# Substitutions in a nanobody against a HIT domain-containing protein

The target was a HIT domain-containing protein from Pseudomonadota.

Target sequence: MSPSAWSLHPTLEKDTISIGDLPLSRVLVIKDANYPWLLLVPRRPDAVEIIDLNEIEQAQLTTEINRVARALKEITKPDKLNIAALGNVVPQLHVHIIARRTTDAAWPRPVWGAVPPLAHDPQEVEAFIAALRRKIWLS

Starting nanobody, numbered sequentially along the chain: QLQLVESGGGLVQAGGSMRLSCAASGFVNILGEGWHRQAPGKQRELVAKIAVLITYYDDSVKGRFTISRDNTKNTVYLQMNSLKVEDTAVYYCAAEVSLDGKIYYYWGQGTQVTVSS

Predicted starting complex, target first:
């Protein structure tokens, strides 16, 4: 028997730009210029909750969160990071990593539902993605 | 009341250094802050910007100018080193703000920088 194939949930695919794969997770940028907002999606079929991952996979996920969070912090120099897994709308396991500033559109509240998404400036998001790739994969 | 207040301009000899400051008050939903300059007879041009996603510089100032932000003071700085006569301009602080899905720019009063040979 072959294991089930993994695919990114259609809602996540629509709402993000994929920027690369780590050993466990796909790394994505959310299409909202209000915040520097990344997702990690473990590429494990049928994973809904962090506890659906085995102990080795959970440790790997933590390692990848740390790597991506450090890159995001260095590039954007935020006042705070928010790291969360929700999943009420999209049950596929995904972890948010969000750079927050006291001047952002939602401070001090969580970003969900605060303001409508804002389209990125294409040159700015391209430069941001390039900087992320260098920090996460080339450094 | 939304305000951007520049300070730090003046007269400096070529090769010298100068730091501009821009204190912001009353702003929310900031997408970026930066500096523009306008030389006599020229259009206002972007010099440096700290955007939410990235920091970038005009090619003419790369390696000589550094933009930085002190979040606790809500103040943006432009450190200008190795100044040239062609850097002479009025320097304007700007804030890029998102409101109702639209982008607005707010400007300071401007501060004169004069580089003498």

All structures and outcomes here were computed, so statements about binding reflect predicted interface quality, with no experiment behind them.

(1) The first mutant carried I30D in CDR1 of the binder, where I30 shared a main-chain hydrogen bond with target T103. The substitution severely compromised predicted affinity, and the nanobody could no longer be placed with confidence. Aspartate has the same backbone groups, so the cost probably lay in the side chain, whose charge or lack of hydrophobic bulk may have unsettled the loop.

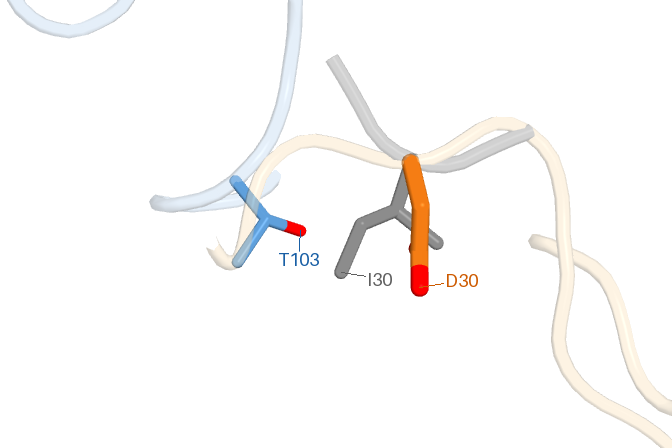
I30D laid onto the earlier pose near target T103, with the old side chain gray, the new one orange and target residues blue. Dashes in these pictures mark polar contacts in a single prediction; only those that persist from model to model count as bonds in the text.

(2) Next came S98D, at a CDR3 serine that only grazed target N34 and L118. Relative to the best design so far, still the starting sequence, predicted affinity was greatly lowered. No reliable binding mode emerged. A carboxylate is costly to strip of water, and neither of those target neighbours offered a positive charge in return, which may explain the loss.

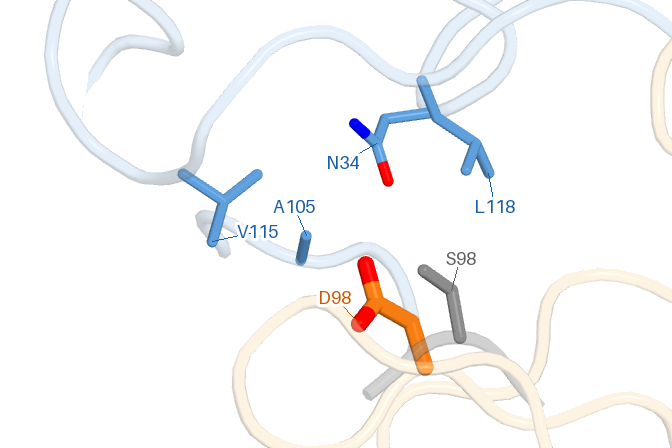
S98D superimposed on the earlier pose, with target N34, A105, V115 and L118.

(3) G101A added a methyl group to a CDR3 glycine that lay just within reach of target L118. The binder's modelled hold became far looser, and its position on the target was uncertain. Such a cost for so small an addition suggested either very little room or a backbone conformation that only glycine adopts easily.

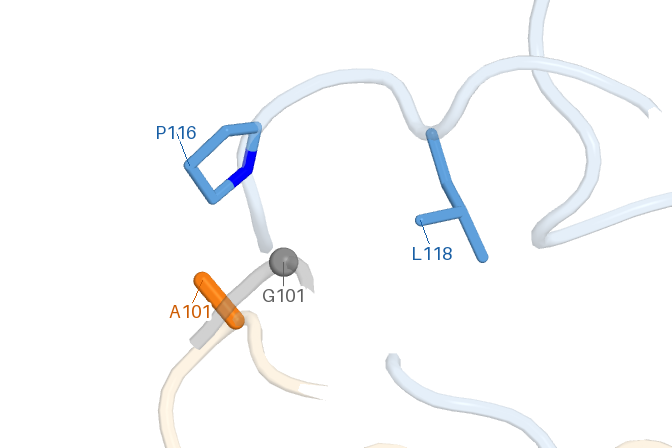
G101A placed on the earlier pose beside target P116 and L118.

(4) I30R put a long, positive side chain in place of the CDR1 isoleucine whose backbone paired with target T103. This mutant was predicted to perform worse than the best design so far, and it gave no dependable complex. With both charges now disfavored, the likelier explanation was that isoleucine's branched, nonpolar side chain helped to hold the loop in shape.

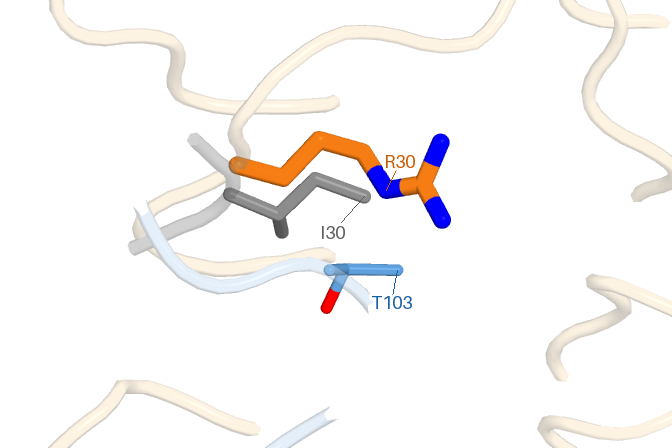
I30R shown with target T103.

(5) In CDR2, I54F replaced an isoleucine that rested against A127 on a target helix. The computed interface was poorer than that of the best design so far. The docking was too uncertain to assign new contacts, but a broad, rigid ring may have fitted that helical surface less well than a compact aliphatic group.

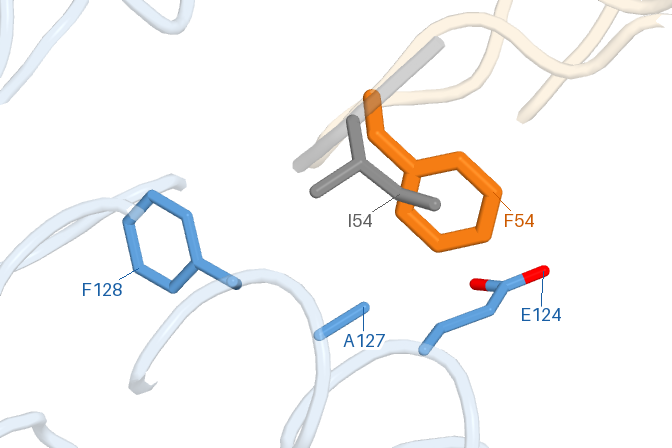
I54F with target E124, A127 and F128.

(6) N29P altered a CDR1 asparagine that lay against target A105 and made a main-chain hydrogen bond with target T103. The substitution weakened predicted affinity and left the binding mode unresolved. Proline lacks an amide hydrogen and restricts the backbone, and either property could have hindered its approach to this target loop.

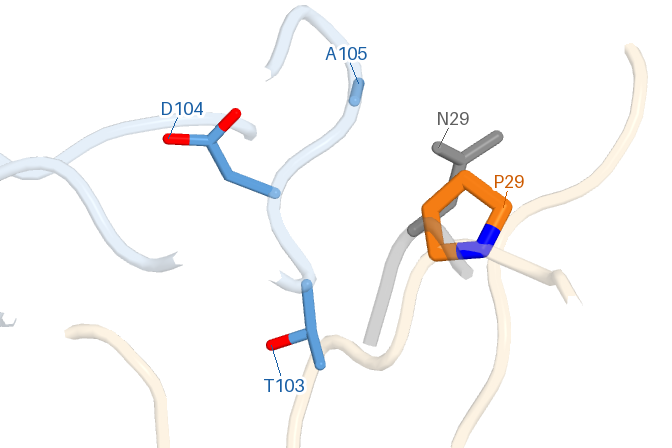
N29P beside target T103, D104 and A105.

(7) G101L placed a large hydrophobic side chain where the binder's glycine had brushed target L118. Compared with the best design so far, expected affinity fell sharply. No convincing complex formed in the model, so there was no sign that the two leucines could pack together. As with alanine, crowding or backbone strain seemed likely.

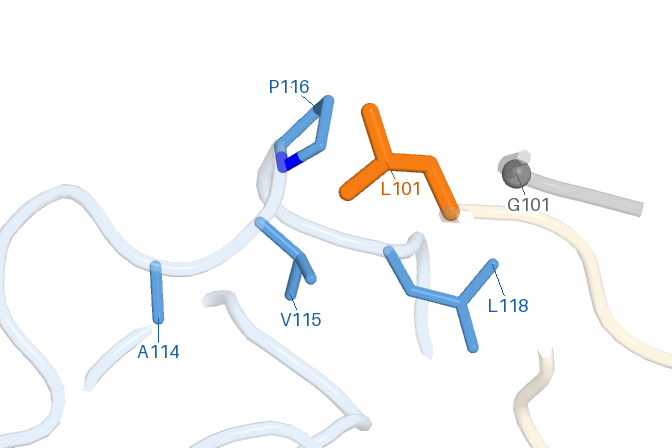
G101L overlaid on the earlier pose, with target A114, V115, P116 and L118.

(8) G101K gave the same glycine, at the fringe of target L118, a flexible and charged side chain. The predicted grip was much looser, and the nanobody had no well-defined placement. Lysine can often turn its tip toward solvent, so the trouble at this position apparently went beyond hydrophobicity.

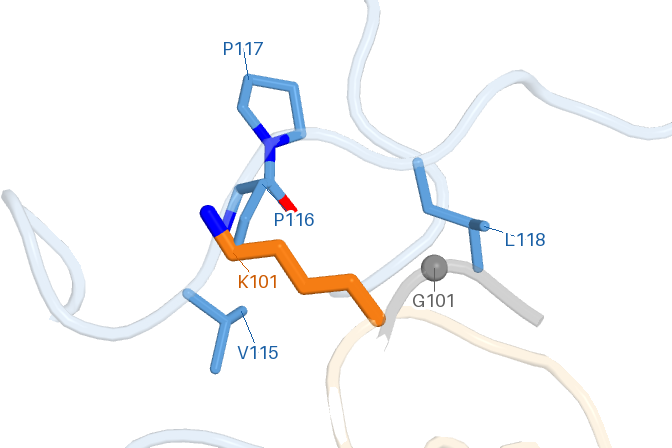
G101K set on the earlier pose, with target V115, P116, P117 and L118.

(9) G101V introduced a β-branched residue at that glycine, again next to target L118. The mutant performed far worse in the prediction than the best design so far and yielded no trustworthy structure of the complex. Small, large, charged and branched replacements had all fared alike, which pointed to a need for glycine itself, perhaps to let CDR3 turn.

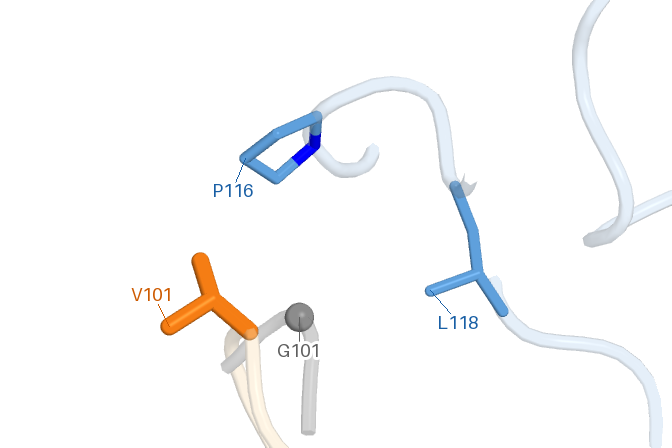
G101V mapped onto the earlier pose near target P116 and L118.

(10) N29K put lysine in place of the CDR1 asparagine that touched target A105 and bonded to the backbone of target T103. The modelled interface was worse than that of the best design so far, with no settled orientation for the binder. Possibly the ammonium group found no partner in a suitable geometry, though there were no reliable contacts to check this against.

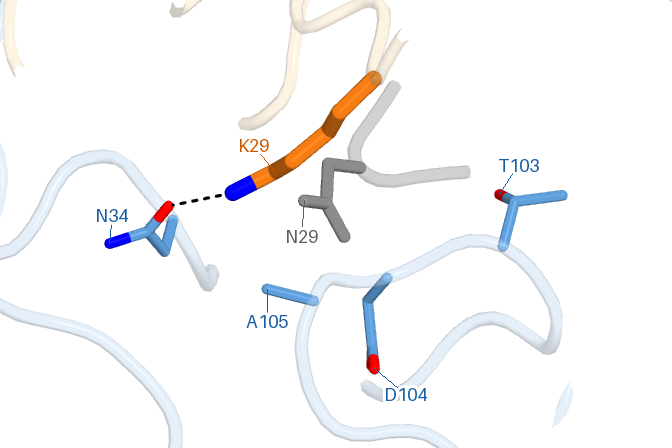
N29K with target N34, T103, D104 and A105.

(11) A51G removed the methyl group from a CDR2 alanine in marginal contact with target E124. The substitution boosted predicted affinity and was carried forward. The glycine itself only skimmed target R101 and E124, but its binder neighbour V52 gained a backbone hydrogen bond to target R101. The benefit was probably indirect, with the extra room or flexibility letting the CDR2 main chain settle against the target.

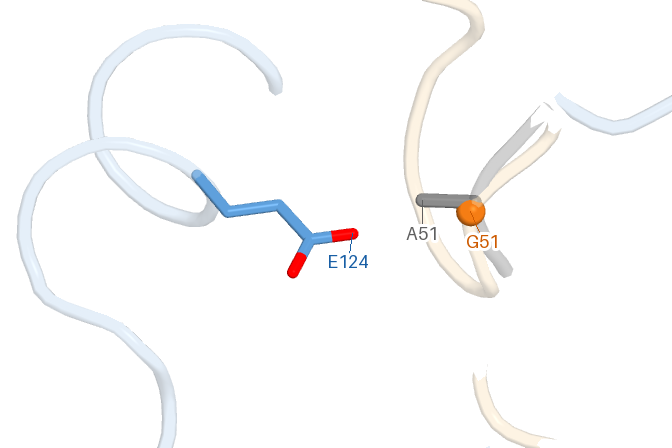
A51G next to target E124.

(12) On the A51G background, V28S made a polar residue of a CDR1 valine that scarcely reached target T103. Predicted affinity was neither appreciably raised nor lowered, and valine was retained. Serine made the same glancing contact, suggesting that the interface depended little on either side chain.

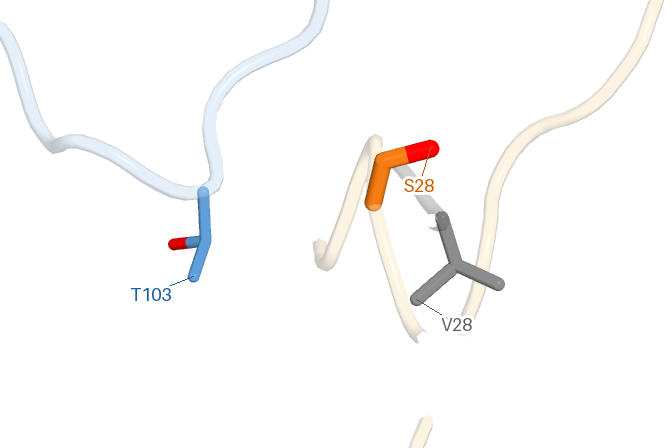
V28S near target T103.

(13) S98M lengthened the CDR3 serine, which in the best design so far lightly touched target L118. The computed hold was looser, and the substitution was dropped. Methionine did pack against target L118, so the contacts alone did not explain the loss. Together with S98D, the result suggested that this part of the loop suited a small, neutral residue.

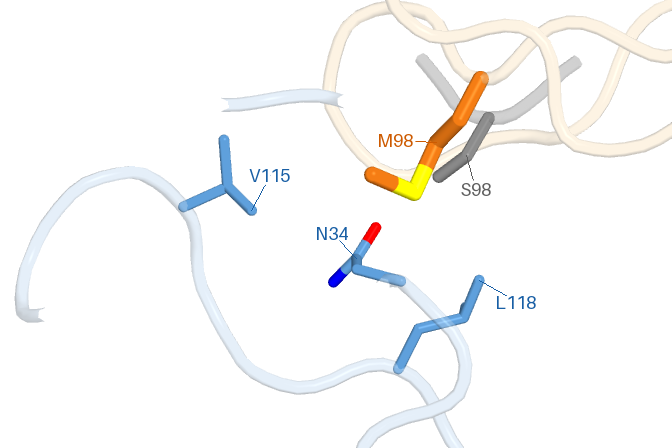
S98M with target N34, V115 and L118.

(14) E33I exchanged an acidic CDR1 residue, which had no persistent contact with the target, for a hydrophobic one. The mutant was predicted to perform about on par with the best design so far and was not kept. Isoleucine also stayed clear of the target. A salt bridge appeared between binder framework R69 and target D79, but brought no evident net benefit.

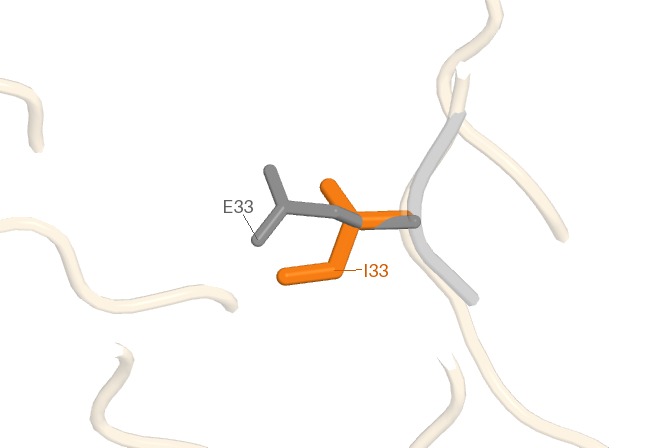
E33I, with no target residue near enough to be drawn.

(15) V52Y enlarged the CDR2 valine that nestled against target Y35 and P36 and made the backbone hydrogen bond to target R101. The predicted interface was far worse than that of the best design so far, and no credible docking remained. Valine appeared to fill a confined space, where a tyrosine ring would probably have pushed CDR2 away.

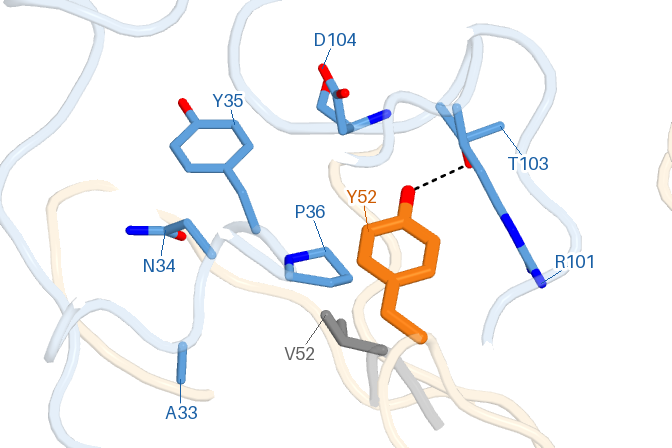
V52Y among target A33, N34, Y35, P36, R101, T103 and D104.

(16) L31F introduced an aromatic ring at a CDR1 leucine that leaned on target L118. The substitution reduced predicted affinity, so leucine stayed. Phenylalanine kept that contact and also reached target A33, but the backbone hydrogen bond between binder V52 and target R101 disappeared. The ring may have shifted the binder enough to trade a useful polar contact for less valuable packing.

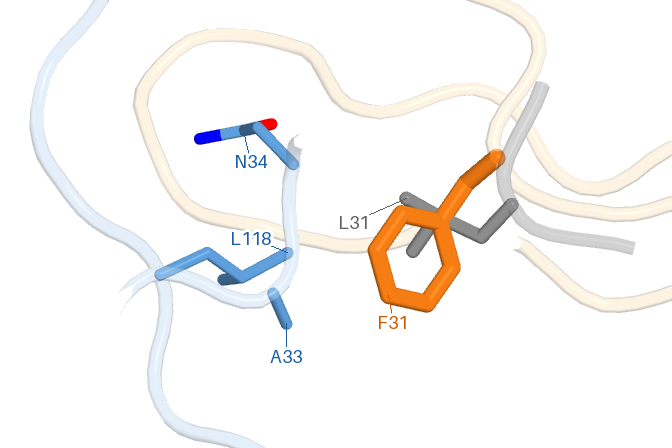
L31F with target A33, N34 and L118.

(17) N29R placed arginine at the CDR1 asparagine, which by this stage simply lay against target A105. Relative to the best design so far, predicted affinity was raised, and N29R was kept alongside A51G. Arginine preserved that packing and added a hydrogen bond to target N34. In CDR2, K49 gained a salt bridge with target D121, V52 a backbone hydrogen bond to target E124, and I54 contact with target I75. Meanwhile binder I30 stopped packing against target T103, and binder N71 lost its hydrogen bond to target D79. Since lysine had been disfavored here, albeit before A51G, the reach and hydrogen-bonding geometry of the guanidinium group seemed a better explanation than charge alone.

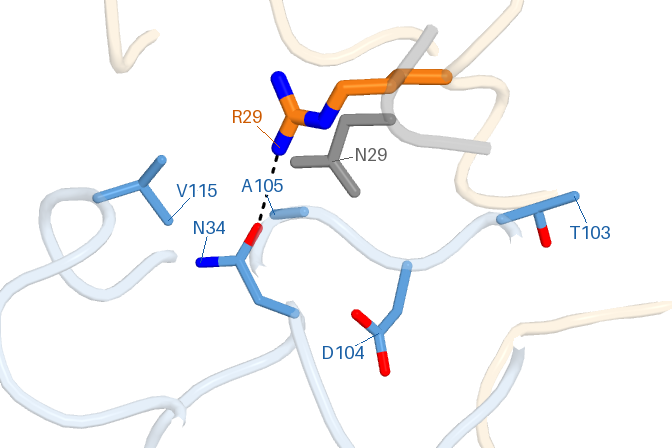
N29R with target N34, T103, D104, A105 and V115.

(18) Y56I substituted a smaller aliphatic residue for a CDR2 tyrosine that now rested on target A127. The binder's modelled hold was tighter, and the substitution was retained. Isoleucine sat against target Q123 and E124, about a turn earlier on the same helix, while binder L31 lost its packing with target L118. The shorter side chain may have fitted more snugly against the methylene groups of those two polar residues.

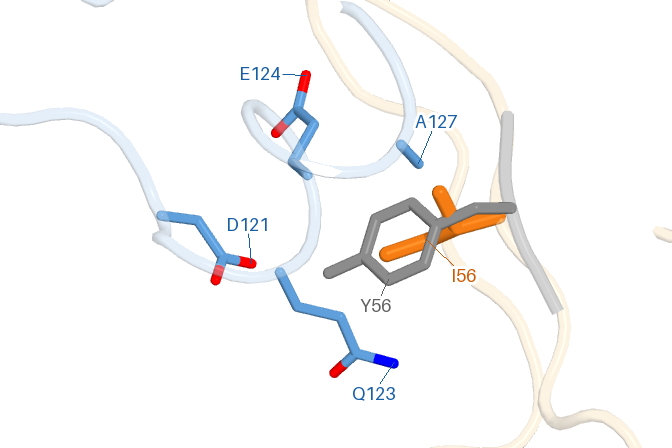
Y56I with target D121, Q123, E124 and A127.

The best design overall combined N29R, A51G and Y56I. Its interface was predicted with confidence, and it ranked far above the starting nanobody.

Final sequence: QLQLVESGGGLVQAGGSMRLSCAASGFVRILGEGWHRQAPGKQRELVAKIGVLITIYDDSVKGRFTISRDNTKNTVYLQMNSLKVEDTAVYYCAAEVSLDGKIYYYWGQGTQVTVSS

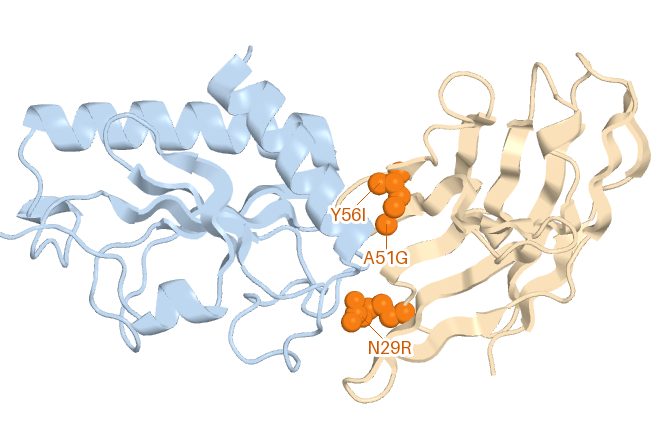
The whole final complex, with the target pale blue, the binder pale orange and the side chains that differ from the start as orange spheres.

Taken together, the predictions favored a binder anchored through compact aliphatic side chains in CDR2. Binder V52 lay on target Y35 and P36, and L53 reached target P36, H120, E124, V125 and F128. Binder I54 covered target I75, A127 and F128, while I56 met target Q123 and E124. Polar contacts surrounded this packing: binder K49 formed salt bridges with target D121 and E124, and CDR2 made backbone hydrogen bonds to target R101 and E124, the former apparently helped by glycine at binder position 51. Binder K49 and L53 were never varied, so their importance was inferred from contacts alone.

Elsewhere on the binder, the predictions favored arginine at 29 to engage target N34 and A105, isoleucine at 30, leucine at 31, serine at 98 and glycine at 101, with I103 supplying the packing against target L118. Positions 28 and 33 each tolerated the one change tried. The models argued against aromatic rings at 31, 52 and 54, charges at 30, proline or lysine at 29, aspartate or methionine at 98, and every side chain tried at 101. Extra packing did not by itself improve predicted binding, and some residues that hardly touched the target were among the least replaceable.